# Designing a minibinder against a DUF385 domain-containing protein

The target is a DUF385 domain-containing protein from Gammaproteobacteria, possibly one domain of it. Its site runs along largely hydrophobic helices, across strands and into an arginine-rich loop.

Target sequence: MKRFFRLINPIVVWMLSNGWHRLLSFQVMALEFTGRRSGRRYCVPVSYATDQQDFVCLTLASNLWWRNFIDRPELCIWYRGKPLQTTISLETENPSIIRHEIETLIAHNPIDAVFAGVRLNFKLEPNPEDLTQAATKHVVLRVRRPVESGASLDD

The binder has 90 residues and meets the site with two helices.

Starting sequence: SHSEAIARLQAAFDKLGELIAELARLIAQALAVIAEEETEESERRFDELERKIEETLELIRSTIIGLIVHYTQLEVAIELDKKEEGEPDQ

Backbone model:
Amino acid sequence: MKRFFRLINPIVVWMLSNGWHRLLSFQVMALEFTGRRSGRRYCVPVSYATDQQDFVCLTLASNLWWRNFIDRPELCIWYRGKPLQTTISLETENPSIIRHEIETLIAHNPIDAVFAGVRLNFKLEPNPEDLTQAATKHVVLRVRRPVESGASLDD
Amino acid sequence: SHSEAIARLQAAFDKLGELIAELARLIAQALAVIAEEETEESERRFDELERKIEETLELIRSTIIGLIVHYTQLEVAIELDKKEEGEPDQ
Repeated sequence: MKRFFRLINPIVVWMLSNGWHRLLSFQVMALEFTGRRSGRRYCVPVSYATDQQDFVCLTLASNLWWRNFIDRPELCIWYRGKPLQTTISLETENPSIIRHEIETLIAHNPIDAVFAGVRLNFKLEPNPEDLTQAATKHVVLRVRRPVESGASLDD
Repeated sequence: SHSEAIARLQAAFDKLGELIAELARLIAQALAVIAEEETEESERRFDELERKIEETLELIRSTIIGLIVHYTQLEVAIELDKKEEGEPDQ
């Protein structure tokens, strides 16, 4: 019976622990925007990596929601439970930039390789040919982290 | 078309199925060790199985979260095709 409870406890802790909340808080954010034609509000979860003062996200080019930001860079994001007003820029054309950012996202979140169509070896290193192909199929979304005038380091 | 996004979701569901099968196999092995006499060797084997079970559970968690994220992205993309960039108004 003692070994049986040792077996069950990790499963129960996995179901109930902060691991779900922690993974969502540190690897996923939401982008909130208004559709150009419909005026409807959309809220899209994205996996992200932090690059200096930016959040870097990836989506398939065929997922057309990114087109709402062409010439309309302003959006609200939901980051670690807080709404932030910021701007977004798109990289849709330079495959070497897109390839690099895909590689960065996979290094931060290896499960993103599955969703990018990139195979990993046993060392979690991305297949170079798959990265090149993925760069032709994805758009990079770079979200500026707000740096308010007079921002304090100790707020 | 949304065929690429659907293919990625299918690959992730396949990965999830593989992880669940691996978890079931590890649990069966752990149950077999529970039936053995408690020795230093059987305890060491149980510790290793426990570690592998925890690793597999973490992979399952990451995969489930990724599926939720990418399914939601596809759902929004389909809705946008219908209302913003897709079919003409009826």

All structures and binding effects described here are computed predictions, not experimental measurements. Each design makes substitutions in the baseline, the best binder so far, which stays in place unless a design improves on it.

1. Binder Arg8 touches target Phe115, Ala116 and Gly117, near the like-charged Lys137. Binder Arg61 lies against target Trp14, Gly19, Trp20 and Leu23 and hydrogen-bonds to the Trp14 backbone. Does changing arginine 8 to threonine and arginine 61 to leucine leave binding unchanged? Yes, predicted binding is about the same. Thr8 keeps only Phe115, and Leu61 keeps Trp14 and Leu23. Relief of charge repulsion may offset the lost contacts.

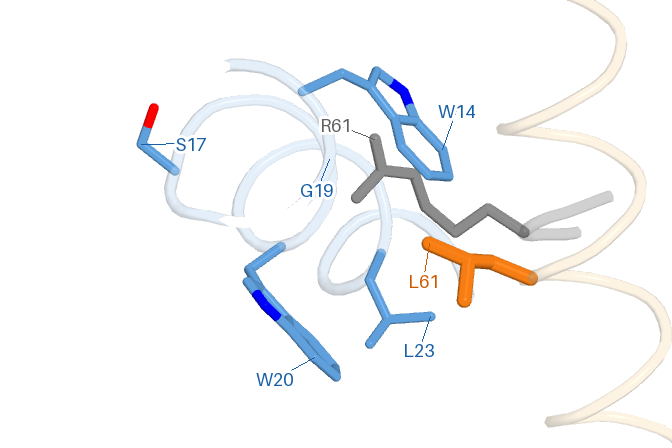
Arginine 61 to leucine, with the old side chain gray, the new one orange, and target residues including Trp14, Trp20 and Leu23 blue. These views use one predicted model apiece and draw its polar contacts as dashes; some don't hold up in repeat predictions, and the text doesn't count them.

2. Binder Glu84 hydrogen-bonds to the target loop at Arg36, Arg37 and Ser38. Can you tell whether glutamate 84 to serine compromises binding? Predicted binding stays intact. Ser84 retains just a bond from its backbone to Arg37, suggesting that the glutamate's network adds little net stability.

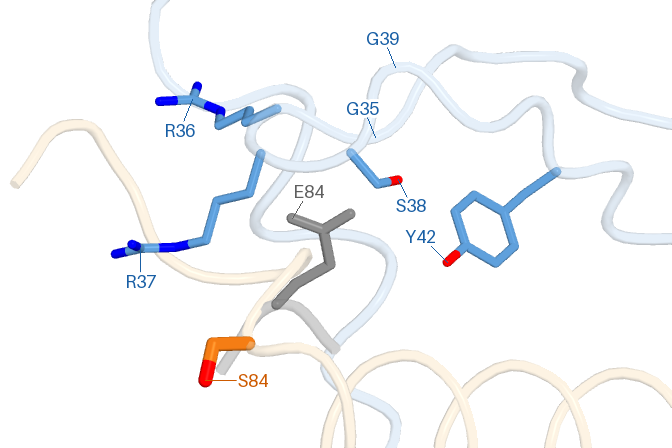
Glutamate 84 to serine beside target Arg36, Arg37 and Ser38.

3. Binder Val69, in the second helix, sits against target Val28, Pro45 and Val46. Does valine 69 to tyrosine reduce affinity? Yes, predicted affinity falls sharply. The binder cannot be placed reliably, so its new contacts are unknown. The bulky ring probably finds no room against these strands.

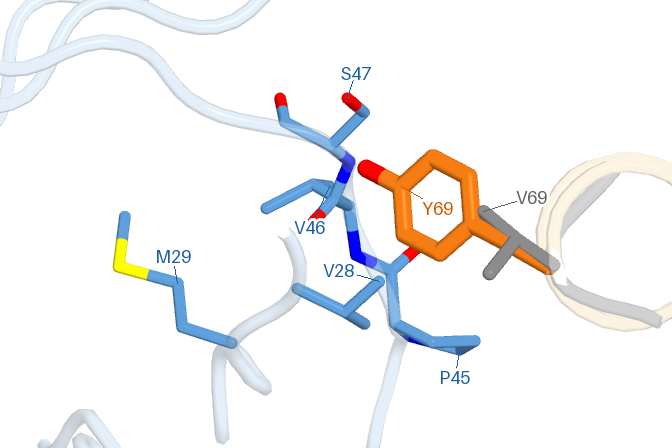
Valine 69 to tyrosine, overlaid on the baseline pose, with target Val28, Pro45 and Val46.

4. Binder Arg61 bonds to the backbone of target Trp14, while binder Lys83 rests against the similarly positive target Arg40. What do you predict for arginine 61 to glutamine with lysine 83 to asparagine? Engagement is expected to change little. Gln61 loses the bond but touches target Trp14, Trp20 and Leu23, and Asn83 hydrogen-bonds to target Tyr42. Binder Glu84 loses some loop bonds, so gains and losses may cancel.

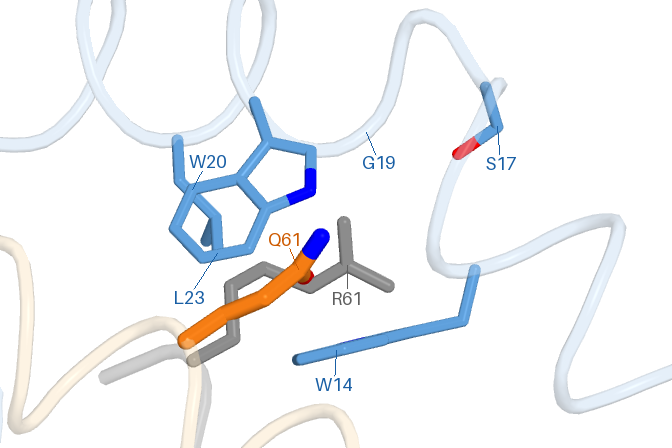
Arginine 61 to glutamine among target Trp14, Trp20 and Leu23.

5. Return to binder Val69 and its target neighbours Val28, Pro45 and Val46. Does valine 69 to leucine leave binding unchanged? Yes, modelled binding holds roughly level. Leu69 keeps Val28 and Pro45 and trades Val46 for target Ser47. This spot apparently accommodates a slightly longer aliphatic chain, though not tyrosine.

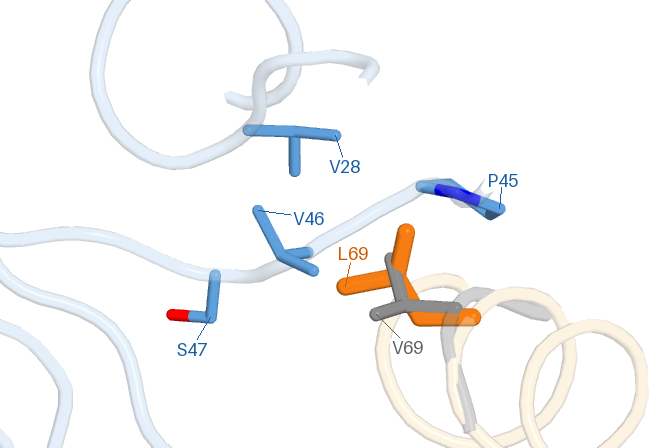
Valine 69 to leucine with target Val28, Pro45, Val46 and Ser47.

6. Binder Phe46 covers target Arg3, Arg6 and Leu7, and binder Ile65 meets target Trp20, Leu23 and Leu24. Would you say phenylalanine 46 to methionine with isoleucine 65 to leucine compromises binding? No, it is predicted to hold. Met46 touches only Arg6, while Leu65 exchanges Trp20 for target Val28. Both remain hydrophobic, and a new contact between binder Ile27 and target Leu7 may help compensate.

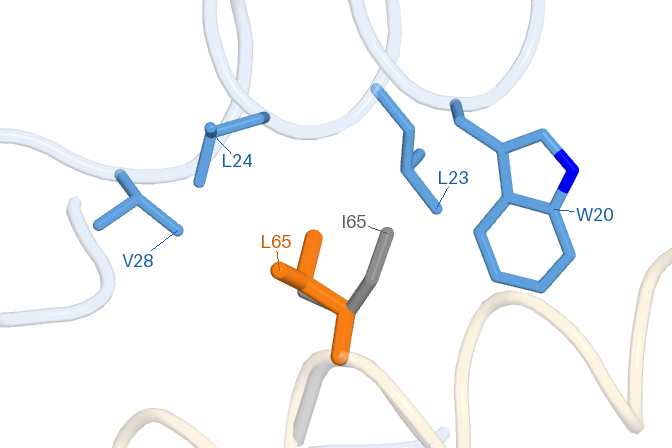
Isoleucine 65 to leucine with target Trp20, Leu23, Leu24 and Val28.

7. Binder Ala12 touches target Phe115, and binder Gln73 hydrogen-bonds to target Thr59 and the Pro45 backbone. Does alanine 12 to serine with glutamine 73 to serine reduce affinity? Yes, the predicted loss is large, and no trustworthy bound arrangement emerges. Ser73 may be too short to make glutamine's bonds, and Ser12 may be too polar for its aromatic neighbour. Neither substitution is tested alone, so either or both could be responsible.

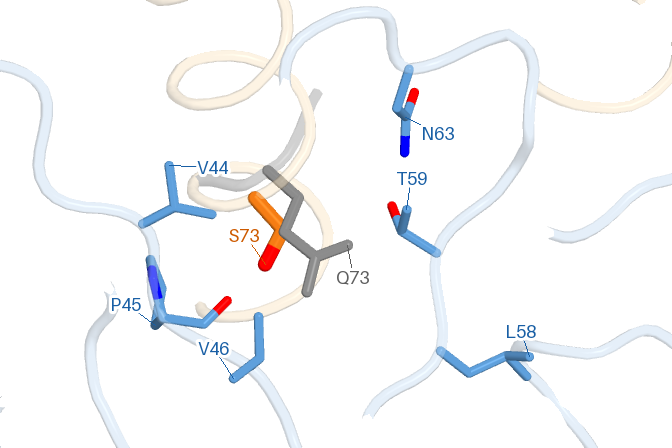
Glutamine 73 to serine, overlaid on the baseline pose, with target Pro45, Thr59 and Asn63.

8. Binder Ile64 leans on target Trp20. Does isoleucine 64 to valine leave binding unchanged? Yes, computed binding is much the same. Val64 still reaches Trp20, so the extra carbon seems dispensable.

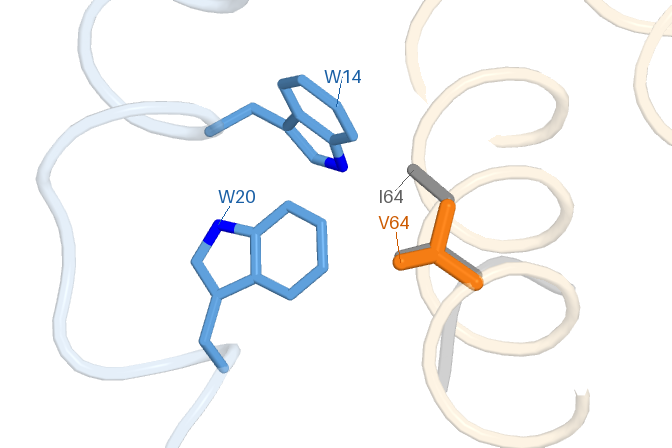
Isoleucine 64 to valine near target Trp14 and Trp20.

9. Binder Leu80, late in the second helix, contacts target Tyr42 and Trp65. Can you tell whether leucine 80 to phenylalanine compromises binding? It does not; it strengthens predicted binding, and this design becomes the baseline. Phe80 keeps both contacts and adds target Phe33, Leu64 and Asn68, while binder Glu85 now also meets Leu64. The broad, flat ring likely fills this aromatic pocket more fully than leucine does.

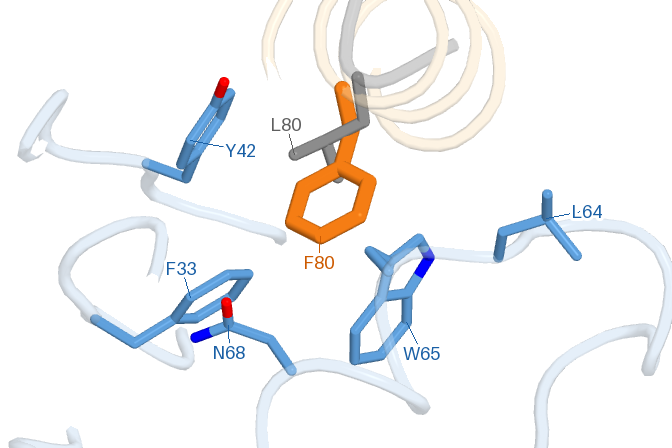
Leucine 80 to phenylalanine among target Phe33, Tyr42, Leu64, Trp65 and Asn68.

10. Binder Arg61 still lies along the target's Trp14 patch, and binder Glu85 touches target Leu64. What do you expect from arginine 61 to valine with glutamate 85 to tryptophan? Predicted engagement hardly moves. Val61 touches target Trp14, Trp20 and Leu23 without the backbone bond, and binder Ile60 loses Trp14. Trp85 meets only Leu64, so its bulk may add little, or losses around position 61 may mask a gain.

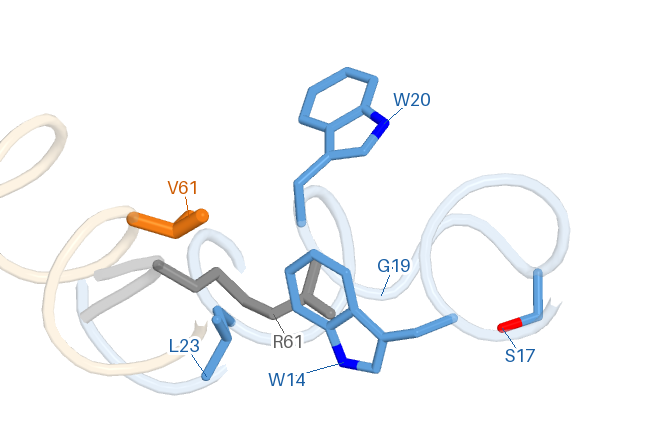
Arginine 61 to valine beside target Trp14, Trp20 and Leu23.

11. Binder Glu85 rests on target Leu64, whereas Glu87, in the binder's tail, has no lasting target contact. Does glutamate 85 to leucine with glutamate 87 to isoleucine reduce affinity? No, it raises predicted affinity, and both substitutions join Phe80 in the baseline. Leu85 sits against Leu64, Ile87 grazes it, and binder Glu84 regains a backbone bond with target Arg36. Aliphatic side chains plausibly suit Leu64 better than charged ones, although the credit belongs to the pair.

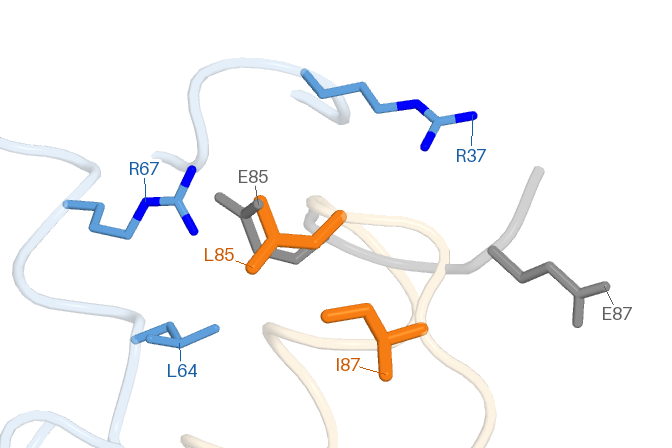
Glutamate 85 to leucine and glutamate 87 to isoleucine, with target Arg37, Leu64 and Arg67.

12. Binder Ile27, in the first helix, contacts target Ile11, and binder Ile53 brushes target Leu7. What follows from isoleucine 27 to glutamine with isoleucine 53 to valine? Modelled engagement is about the same. Gln27 touches Leu7 and hydrogen-bonds to its backbone, while Val53 skims target Pro10. Binder Ala30 and Leu31 lose Leu7, perhaps cancelling any benefit.

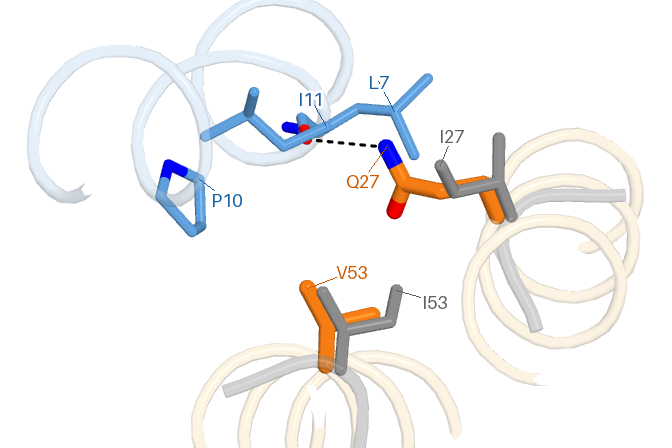
Isoleucine 27 to glutamine and isoleucine 53 to valine, with target Leu7, Pro10 and Ile11.

13. Binder Leu67 lies against target Phe115. Does leucine 67 to isoleucine leave binding unchanged? Yes, the prediction is essentially level. Ile67 only just reaches the ring, a loss that may matter little because other binder residues also cover it.

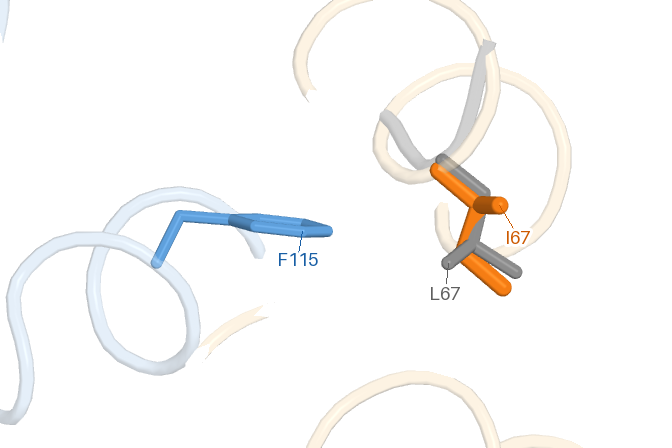
Leucine 67 to isoleucine beside target Phe115.

14. Binder Ala30 touches target Leu7, and binder Asp47 forms a salt bridge with target Arg6. Would you say alanine 30 to leucine with aspartate 47 to threonine compromises binding? No, computed binding is preserved. Leu30 stays on Leu7, and Thr47 hydrogen-bonds to Arg6. Binder Glu43 and Glu50 also pair with that arginine, which probably makes one charge expendable.

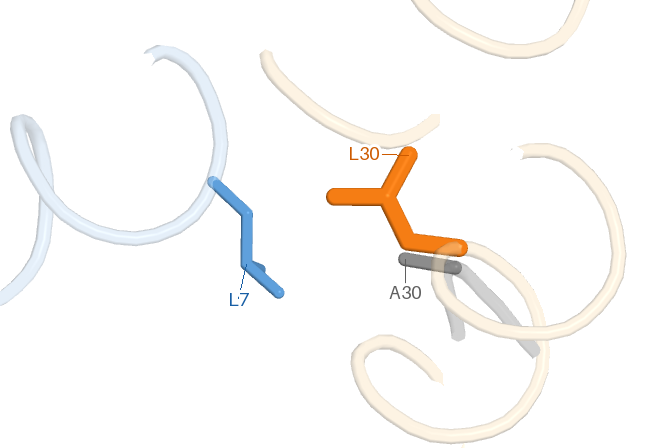
Alanine 30 to leucine beside target Leu7.

15. Binder Val69 still faces target Val28, Pro45 and Val46. Does valine 69 to isoleucine reduce affinity? No, predicted affinity stays about where it is. Ile69 keeps the same partners, consistent with a spot that accepts modest aliphatic side chains without rewarding added size.

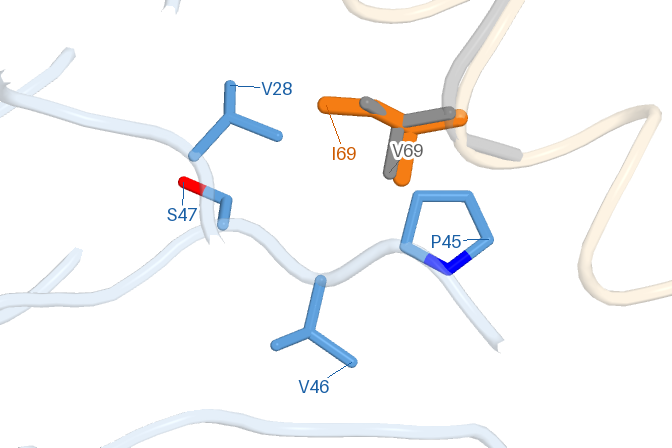
Valine 69 to isoleucine with target Val28, Pro45, Val46 and Ser47.

16. Binder Gly66, within the second helix, makes only glancing contact with target Phe115. What do you predict for glycine 66 to leucine? Expected engagement is largely unchanged. Leu66 reaches target Ile111, Asp112 and Phe115, but contacts shift elsewhere: binder Thr63 loses Ile111, and binder Val76 loses target Tyr42. Filling the gap may simply redistribute packing.

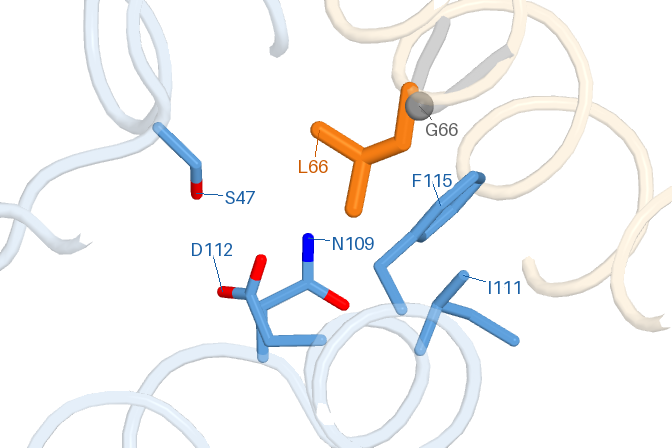
Glycine 66 to leucine near target Ile111, Asp112 and Phe115.

17. Binder Glu54 rests on target Pro10. Does glutamate 54 to isoleucine leave binding unchanged? Yes, predicted binding is similar. Ile54 touches the same proline and nothing more, so glutamate's carbon chain may already supply the packing available here.

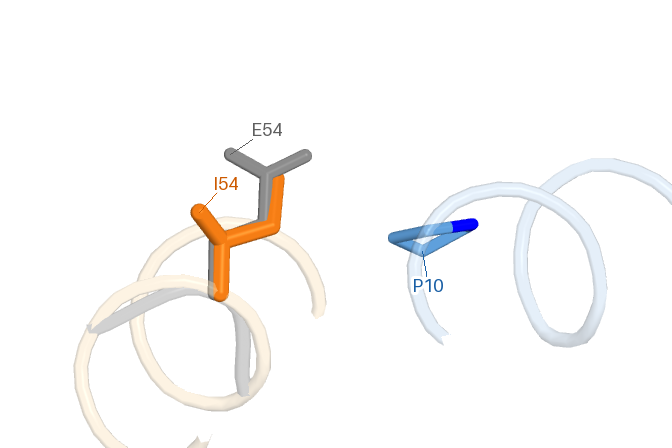
Glutamate 54 to isoleucine beside target Pro10.

18. Binder Phe80 sits among target Phe33, Tyr42, Leu64, Trp65 and Asn68. Can you tell whether phenylalanine 80 to isoleucine compromises binding? Yes, predicted binding weakens, and the baseline keeps Phe80. Ile80 retains the aromatic partners but loses Leu64 and Asn68. Leucine also misses these, which suggests that the ring's reach matters beyond hydrophobicity alone.

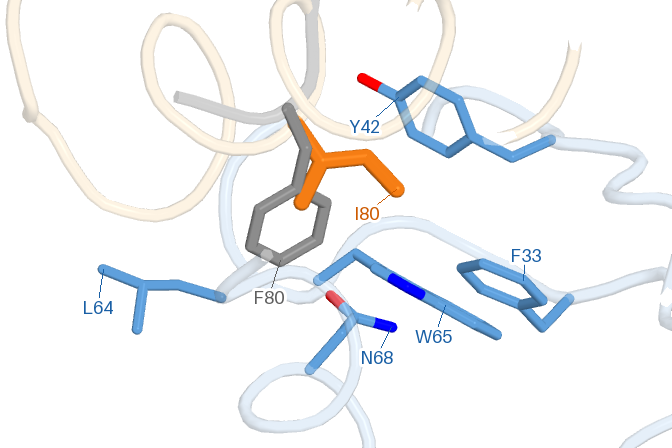
Phenylalanine 80 to isoleucine among target Phe33, Tyr42, Leu64, Trp65 and Asn68.

The best overall is design 11, which carries leucine 80 to phenylalanine, glutamate 85 to leucine and glutamate 87 to isoleucine. Its predicted binding is far better than that of the starting design, and its interface is modelled with confidence.

Final sequence: SHSEAIARLQAAFDKLGELIAELARLIAQALAVIAEEETEESERRFDELERKIEETLELIRSTIIGLIVHYTQLEVAIEFDKKELGIPDQ

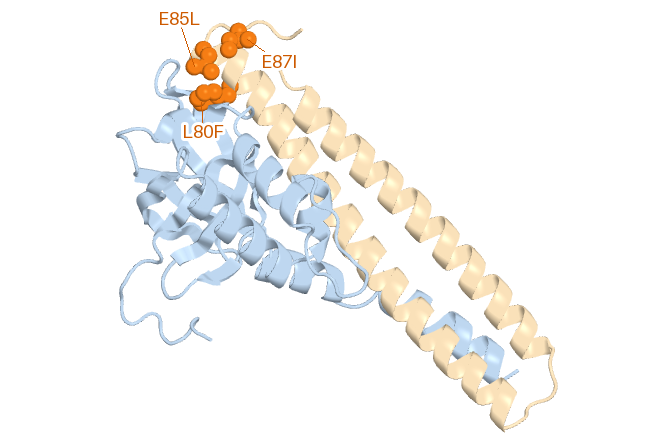
The whole final complex, with the target pale blue, the binder pale orange and the side chains that differ from the start as orange spheres.

The predictions favor a binder whose second helix carries most of the interface, with the gains concentrated near its end. Position 80 does best with phenylalanine in the pocket lined by target Phe33, Tyr42 and Trp65. Leucine at 85 and isoleucine at 87, taken together, are preferred to glutamates near target Leu64.

Along the middle of the binder, they favor valine, leucine or isoleucine at 69, and keeping Gln73, with its hydrogen bonds, together with Ala12 on the first helix. Hydrophobic residues at binder positions 57, 60, 64 and 65 cover the area around target Trp14 and Trp20, and acidic ones at 43, 47 and 50 face the target's Arg3 and Arg6 patch, though these groups are only partly tested. Binder positions 54, 61, 66 and 84 accept quite different side chains without a clear predicted gain. The choices to avoid are tyrosine at 69, serines at both 12 and 73, and a smaller aliphatic side chain in place of the ring at 80.